# Swapping side chains on a minibinder for cyclopropane-fatty-acyl-phospholipid synthase

The target is a bacterial cyclopropane-fatty-acyl-phospholipid synthase: MFEHVGAKNYLTYLQKVHHCLKDDGMFLLHTIGSNITNLSVDPWVAKYIFPHGSLPSIMQIGAATEKLFIMEDWHNFGADYSKTLMAWHNNFNHNWNELKAQYDSRFYRMWNYYLLSCASTFRTRQTQLWQIVFSKNGIKKGYQAPRL

The starting binder has 93 residues: SEYDIFRGKSAREILELLFRVFQRRSPYMSQDQIVSFLEYTRNNLREINAALGGKEENLKAAIRVFDRAVAAARAGASAEEIKRLMREGIAQN

Structure prediction before any mutation:
């Protein structure tokens, strides 16, 4: 996942992807993104959820891909993602009796708070959910986004 | 140190945690986004409190603080005014 790569590694990572793609190849980047470069995350998220990662910004993705790919499509699911996170929160709680044999109450509370906190950031449009289609050399007839 | 999400939390600890979240995020929010953030937090306080290990009795104080913050935000109060109001409410608990 790109949000675990770390900003200093974006170019190196994407150069490897570019090298490995066929000339007519495409690459899907699916990531949580930020409207602010180097947005500070909550300390507990940095400690427990993303110990080595950060959220990429539009500027960072642009800088890292500028000479490597043609961006064919950039879809933002962020507006409705808070509803998805709230549904996952409800499902997690509904199924907890089956899961609690594997996880303790500390994990239960942490994961619920994470989901509630994430839903907040998407609702306020501070974070986004992106699917970005890149091609190595462009799609001659153009890229057609799949139906959702 | 900063906060331990895995231990039971008092009403004051939960309010201070939520205040710090608002403090961190509000510089990047429009007025409408501030209202949305505060309303979301208010509407989910029961779930947030439970997730943070708080007792049901914590909710009365948290609701009081966030009802005032929401009303102030809807009235057009700045993030700085809202933070001051929240700090005052937290100090009373």
């Amino acid at each position: 996942m790109f949000e675990h790569v770390g900003a200093k590694n974006y170019l190196t990572y994407l150069q490897k992807v570019h090298h490995c793609l066929k000339d007519d190849g495409m690459f899907l980047l699916h990531t949580i993104g930020s409207n602010i470069t180097n947005l500070s995350v909550d300390p507990w998220v940095a400690k427990y959820i993303f110990p080595h990662g950060s959220l990429p910004s539009i500027m960072q993705i642009g800088a890292a891909t500028e000479k490597l790919f043609i961006m064919e499509d950039w879809h933002n699911f962020g507006a409705d993602y808070s509803k998805t996170l709230m549904a996952w929160h409800n499902n997690f709680n509904h199924n907890w009796n089956e899961l609690k044999a594997q996880y303790d109450s500390r994990f239960y509370r942490m994961w619920n708070y994470y989901l509630l906190s994430c839903a907040s950031t998407f609702r306020t449009r501070q974070t986004q959910l992106w699917q970005i289609v890149f091609s190595k050399n462009g799609i001659k007839k153009g890229y057609q986004a799949p139906r959702l | 140190s900063e906060y331990d999400i895995f231990r039971g939390k008092s009403a004051r600890e939960i309010l201070e945690l939520l205040f710090r979240v608002f403090q961190r995020r509000s510089p990047y929010m429009s007025q409408d986004q501030i209202v949305s953030f505060l309303e979301y937090t208010r509407n989910n306080l029961r779930e947030i409190n439970a997730a943070l290990g708080g007792k049901e009795e914590n909710l009365k104080a948290a609701i009081r603080v966030f009802d005032r913050a929401v009303a102030a935000a809807r009235a057009g109060a700045s993030a700085e005014e809202i933070k001051r109001l929240m700090r005052e409410g937290i100090a009373q608990n």

The target site combines helices and loops. Its Pro43, Trp44 and Tyr113 offer ring surfaces, while Met86 lies near a more polar stretch containing Ser120, Thr124 and Gln126. The binder covers these with its first two helices and adjoining loops. All structures and binding effects here are model predictions, not experimental findings.

## R25A

R25A is expected to weaken binding sharply. The binder's Arg25, in helix 1, hydrogen-bonds to the target's Ser117 and Ser120 and rests against Gln126. With alanine there, no reliable bound structure emerges, presumably because a methyl group can neither reach the serines nor bond to them. The starting design remains the running best.

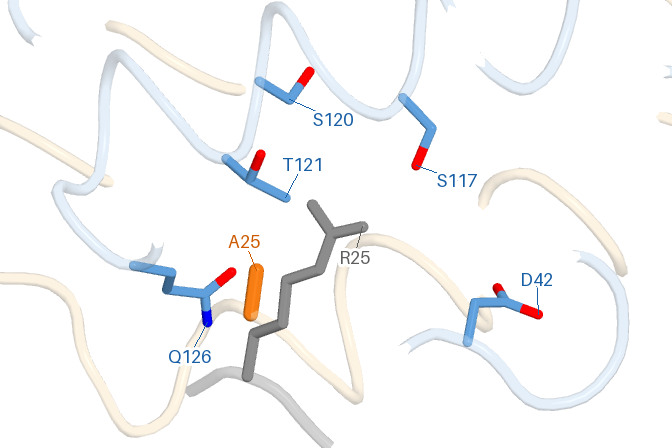
R25A, with the old side chain in gray, the new one in orange, and target residues including Ser117, Ser120 and Gln126 in blue. Only one of the repeated predictions is pictured each time, with dashes for its possible hydrogen bonds; the description keeps to bonds found in a majority of the models.

## Y3W+I48K

Carrying Y3W+I48K, the binder forms a predicted interaction far weaker than that of the running best. Its loop residue Tyr3 originally touches target Pro43, while Ile48 in helix 2 grazes target Tyr113 and Leu116. The variant cannot be placed with confidence and is dropped. A charge beside that hydrophobic surface may be costly, though this pair alone cannot assign blame.

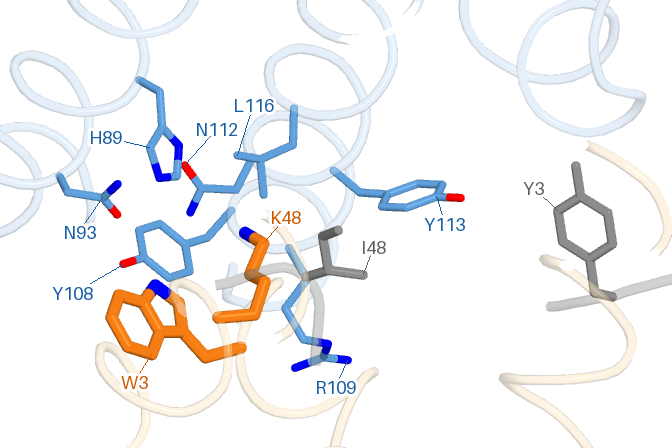
Y3W+I48K laid onto the earlier pose, near target Asn112, Tyr113 and Leu116.

## A50R

Consider A50R: predicted affinity stays about level with the running best. Either side chain at this helix 2 position only brushes target Arg109, suggesting a peripheral location. Small contact shifts elsewhere bring no net benefit, so the binder keeps Ala50.

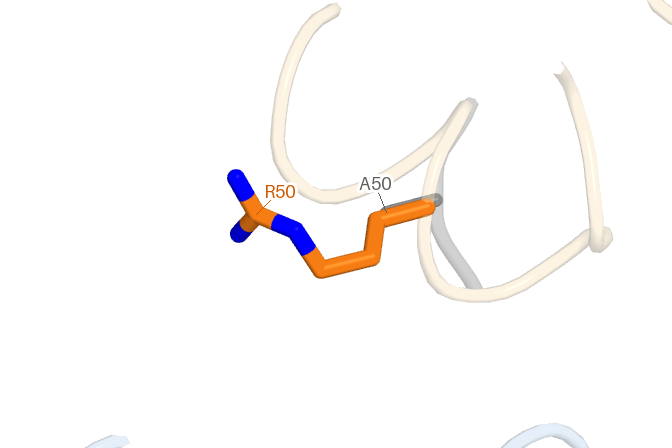
A50R, with no target residue close enough to draw.

## F37L+Y40F

F37L+Y40F is expected to improve binding. In binder helix 2, Leu37 preserves phenylalanine's contact with target Thr124. Binder Phe40 gives up tyrosine's hydrogen bond to the target's Leu116 backbone, but still sits against Met86, Ser120 and Arg123 and adds Ala119. That patch may prefer a wholly nonpolar ring, although either swap could supply the gain. Both enter the running best.

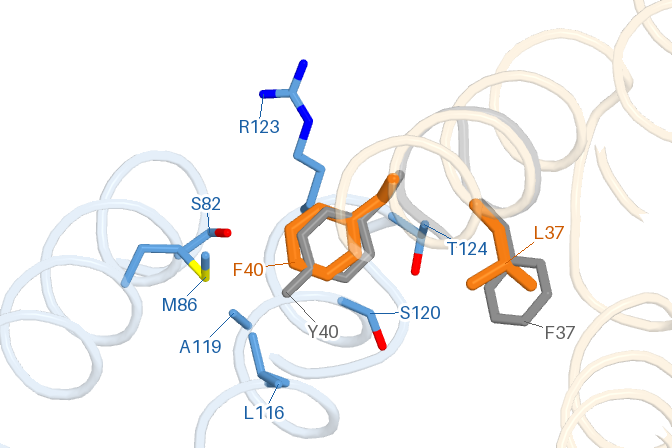
F37L+Y40F beside target Met86, Ala119, Ser120, Arg123 and Thr124.

## R24N

With R24N, the binder's modelled interaction is stronger than that of the running best. Arg24 in helix 1 forms a salt bridge with target Asp42; asparagine loses it and lies against target Ser40 and Val41. Binder Leu17 also gains contact with target Pro43 and Trp44, though some contacts elsewhere disappear. Exposed salt bridges often contribute little, and a shorter side chain may let the helix settle better. R24N is carried forward.

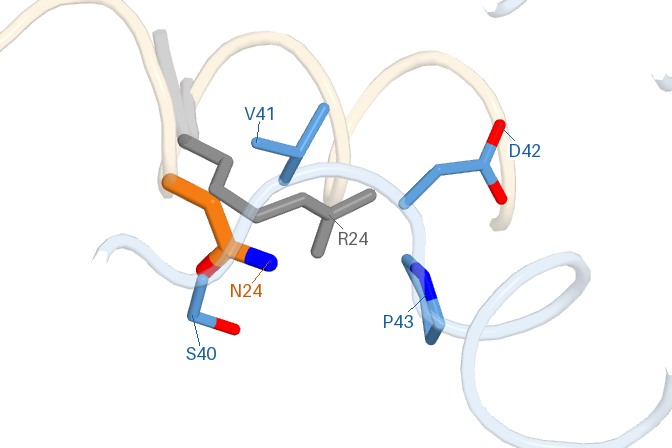
R24N alongside target Ser40, Val41, Asp42 and Pro43.

## F40Q

Consider F40Q, which lowers predicted affinity drastically. The binder loses the ring that meets target Met86, Ala119, Ser120 and Arg123, and no convincing complex remains. A flexible, polar amide is probably a poor substitute for that broad hydrophobic face. The binder retains Phe40.

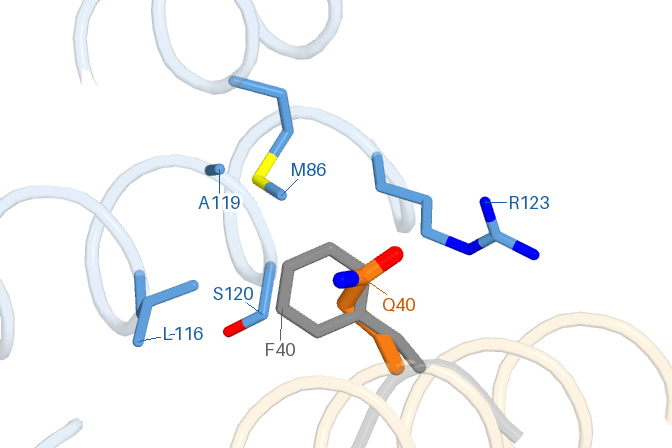
F40Q superimposed on the earlier pose, among target Met86, Ala119, Ser120 and Arg123.

## N24L+A51V

N24L+A51V is expected to weaken binding. Binder position 24 exchanges target Ser40 and Val41 for Pro43. In helix 2, Val51 keeps alanine's contacts with target Asn112 and Tyr113, but nearby binder Ile48 loses touch with Tyr113. Leucine may suit the target loop poorly, or branched valine may crowd its neighbors; the effects cannot be separated. Neither swap is kept.

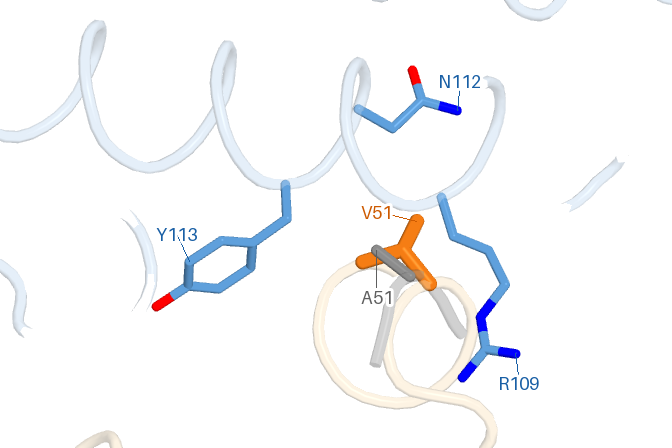
The A51V swap near target Arg109, Asn112 and Tyr113.

## A51R

Carrying A51R, the binder has a much weaker computed interaction than the running best. Its small Ala51 sits directly against target Asn112 and Tyr113, and arginine leaves the binding geometry unresolved. Unlike position 50, this spot seems to lack room for a long, charged side chain. Alanine stays.

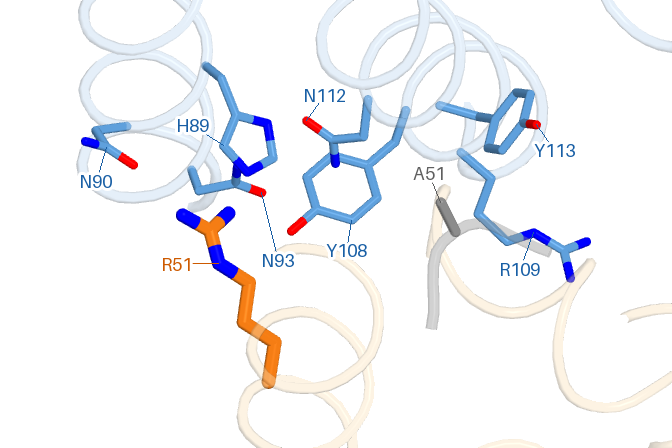
A51R overlaid on the earlier pose, with target residues including Tyr108, Asn112 and Tyr113.

## Y3W

Consider Y3W alone: predicted affinity is essentially unchanged. In the current binder, neither ring at this loop position holds a steady target contact, and Tyr3 is retained. This points toward I48K as the trouble in the earlier pair, although the binder has changed since then.

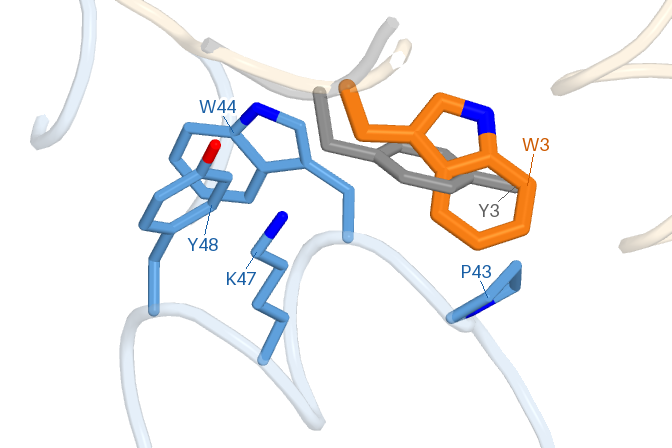
Y3W with target Pro43, Trp44, Lys47 and Tyr48.

## R25L

R25L is expected to weaken binding severely. By now, binder Arg25 hydrogen-bonds to the target's Ser120, Thr124 and Gln126 and lies along Val41 and Thr121. Leucine, like alanine, yields no dependable docking arrangement. Hydrophobic bulk apparently cannot replace arginine's reach and hydrogen-bond donors, so arginine stays.

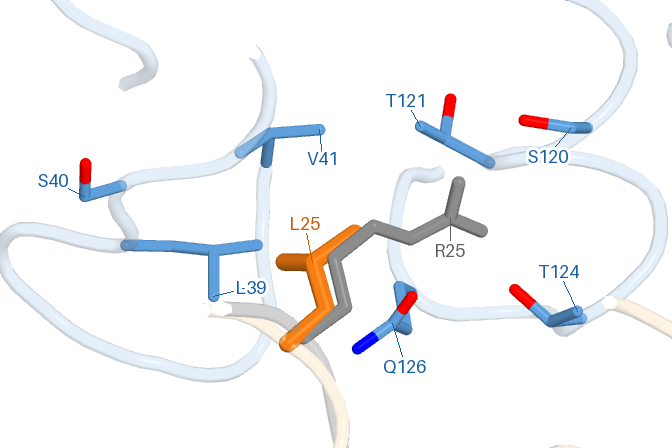
R25L placed on the earlier pose, near target Val41, Ser120, Thr124 and Gln126.

## Y28F

With Y28F, the modelled interaction roughly matches that of the running best. Both rings at this binder loop position lean on target Ile36 and Leu39, suggesting that the hydroxyl adds little. The swap is not carried forward.

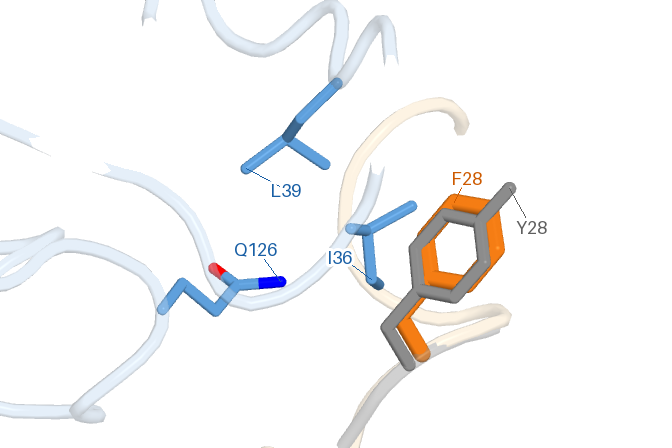
Y28F beside target Ile36, Leu39 and Gln126.

## Q33R

Consider Q33R, which neither clearly raises nor lowers predicted affinity. Gln33 in binder helix 2 hydrogen-bonds to the backbone of target Thr124, whereas arginine only skims Thr124 and Arg125. Binder Ile5 also loses contact with target Trp44. These interactions appear dispensable, but with nothing gained, glutamine remains.

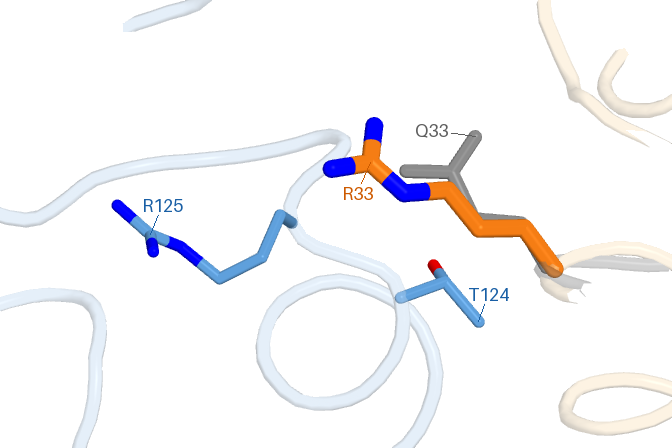
Q33R next to target Thr124 and Arg125.

## I5A+R20N

I5A+R20N is expected to leave binding about as it is. Shortening binder loop residue 5 trades target Trp44 and Met110 for Tyr48, while binder Phe6 picks up Met110, perhaps compensating. In helix 1, Asn20 touches target Pro43 just as arginine does. Neither swap is adopted.

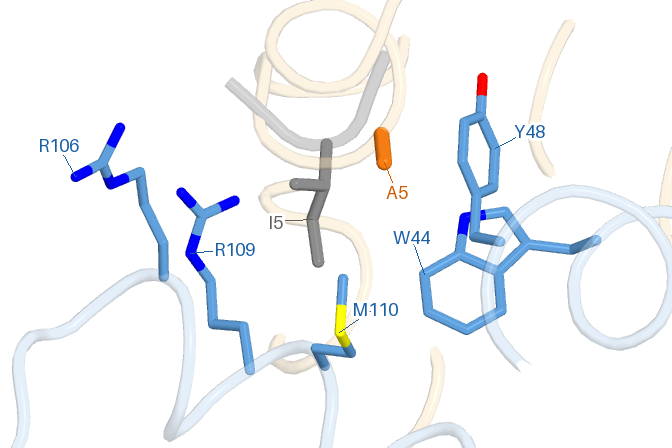
The I5A swap with target residues including Trp44, Tyr48 and Met110.

## L17W

Carrying L17W, the binder forms a stronger predicted interaction than the running best. Trp17 in helix 1 keeps leucine's contacts with target Pro43 and Trp44 and adds a hydrogen bond to Tyr113. The binder's Ile5 now reaches target Tyr113, and its Phe6 settles against target Trp44 and Arg109, while a few other contacts lapse. An indole plausibly suits this patch by pairing a broad ring with an NH donor. This variant becomes the running best.

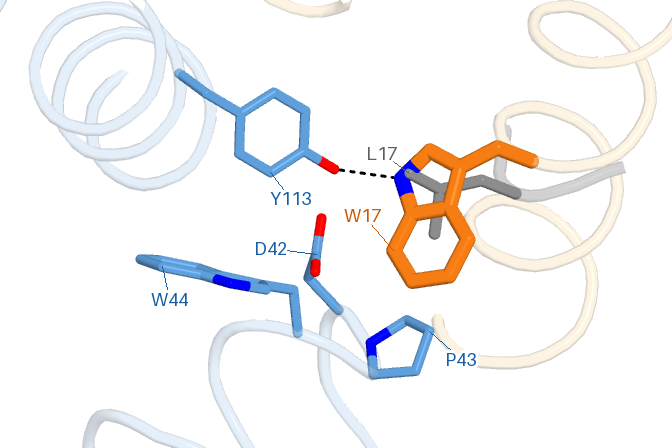
L17W among target Asp42, Pro43, Trp44 and Tyr113.

## W17P+F40Y

Consider W17P+F40Y: computed affinity falls far below that of the running best. The swaps alter the binder's contact points with target Trp44 and Met86, respectively, and no trustworthy complex results. Proline is the likelier cause, since it removes the indole and tends to disrupt helices, whereas the starting binder accommodates Tyr40. That remains an inference, and both swaps are discarded.

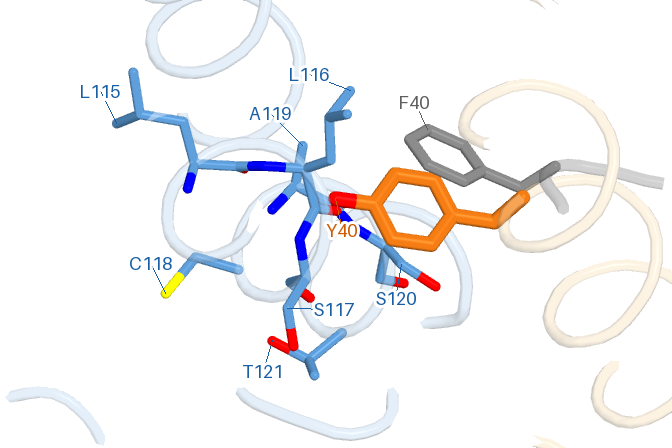
The F40Y swap laid onto the earlier pose, near target Leu116, Ala119 and Ser120.

## The resulting design

The overall best carries L17W+R24N+F37L+Y40F. It is predicted to bind far better than the starting design, with a confidently modelled interface.

Its sequence is: SEYDIFRGKSAREILEWLFRVFQNRSPYMSQDQIVSLLEFTRNNLREINAALGGKEENLKAAIRVFDRAVAAARAGASAEEIKRLMREGIAQN

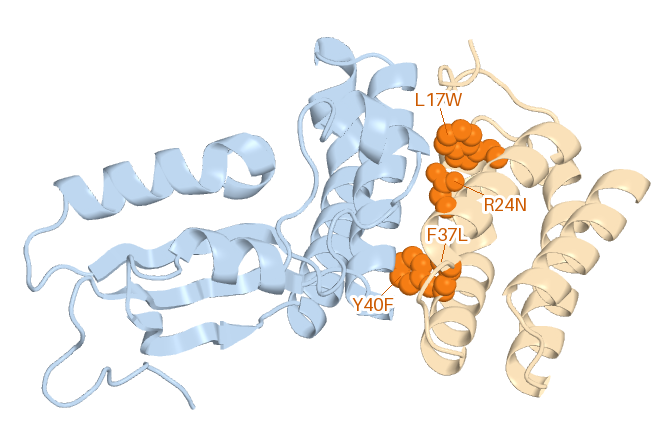
The final complex, with the target in pale blue, the binder in pale orange, and side chains that differ from the start as orange spheres.

## What this target wants from a binder

The predictions favor a polar anchor supported by aromatic packing. Binder Arg25 supplies hydrogen bonds to target Ser120, Thr124 and Gln126. Binder Trp17 covers target Pro43 and Trp44 while bonding to Tyr113. Binder Phe40, introduced together with Leu37, offers a nonpolar ring to target Met86 and Ala119.

Smaller side chains are favored elsewhere: asparagine at binder position 24, which finally hydrogen-bonds with the target's Ser40–Val41 loop, and alanine at 51, against target Asn112 and Tyr113. Binder positions 3, 5, 20, 28, 33 and 50 accept the swaps tried without clear predicted gain.

The predictions argue against giving the binder an aliphatic residue at 25, a polar amide at 40 or a bulky charge at 51. With less certainty, because they come from paired swaps, they also discourage lysine at 48, proline at 17, and leucine at 24 combined with valine at 51.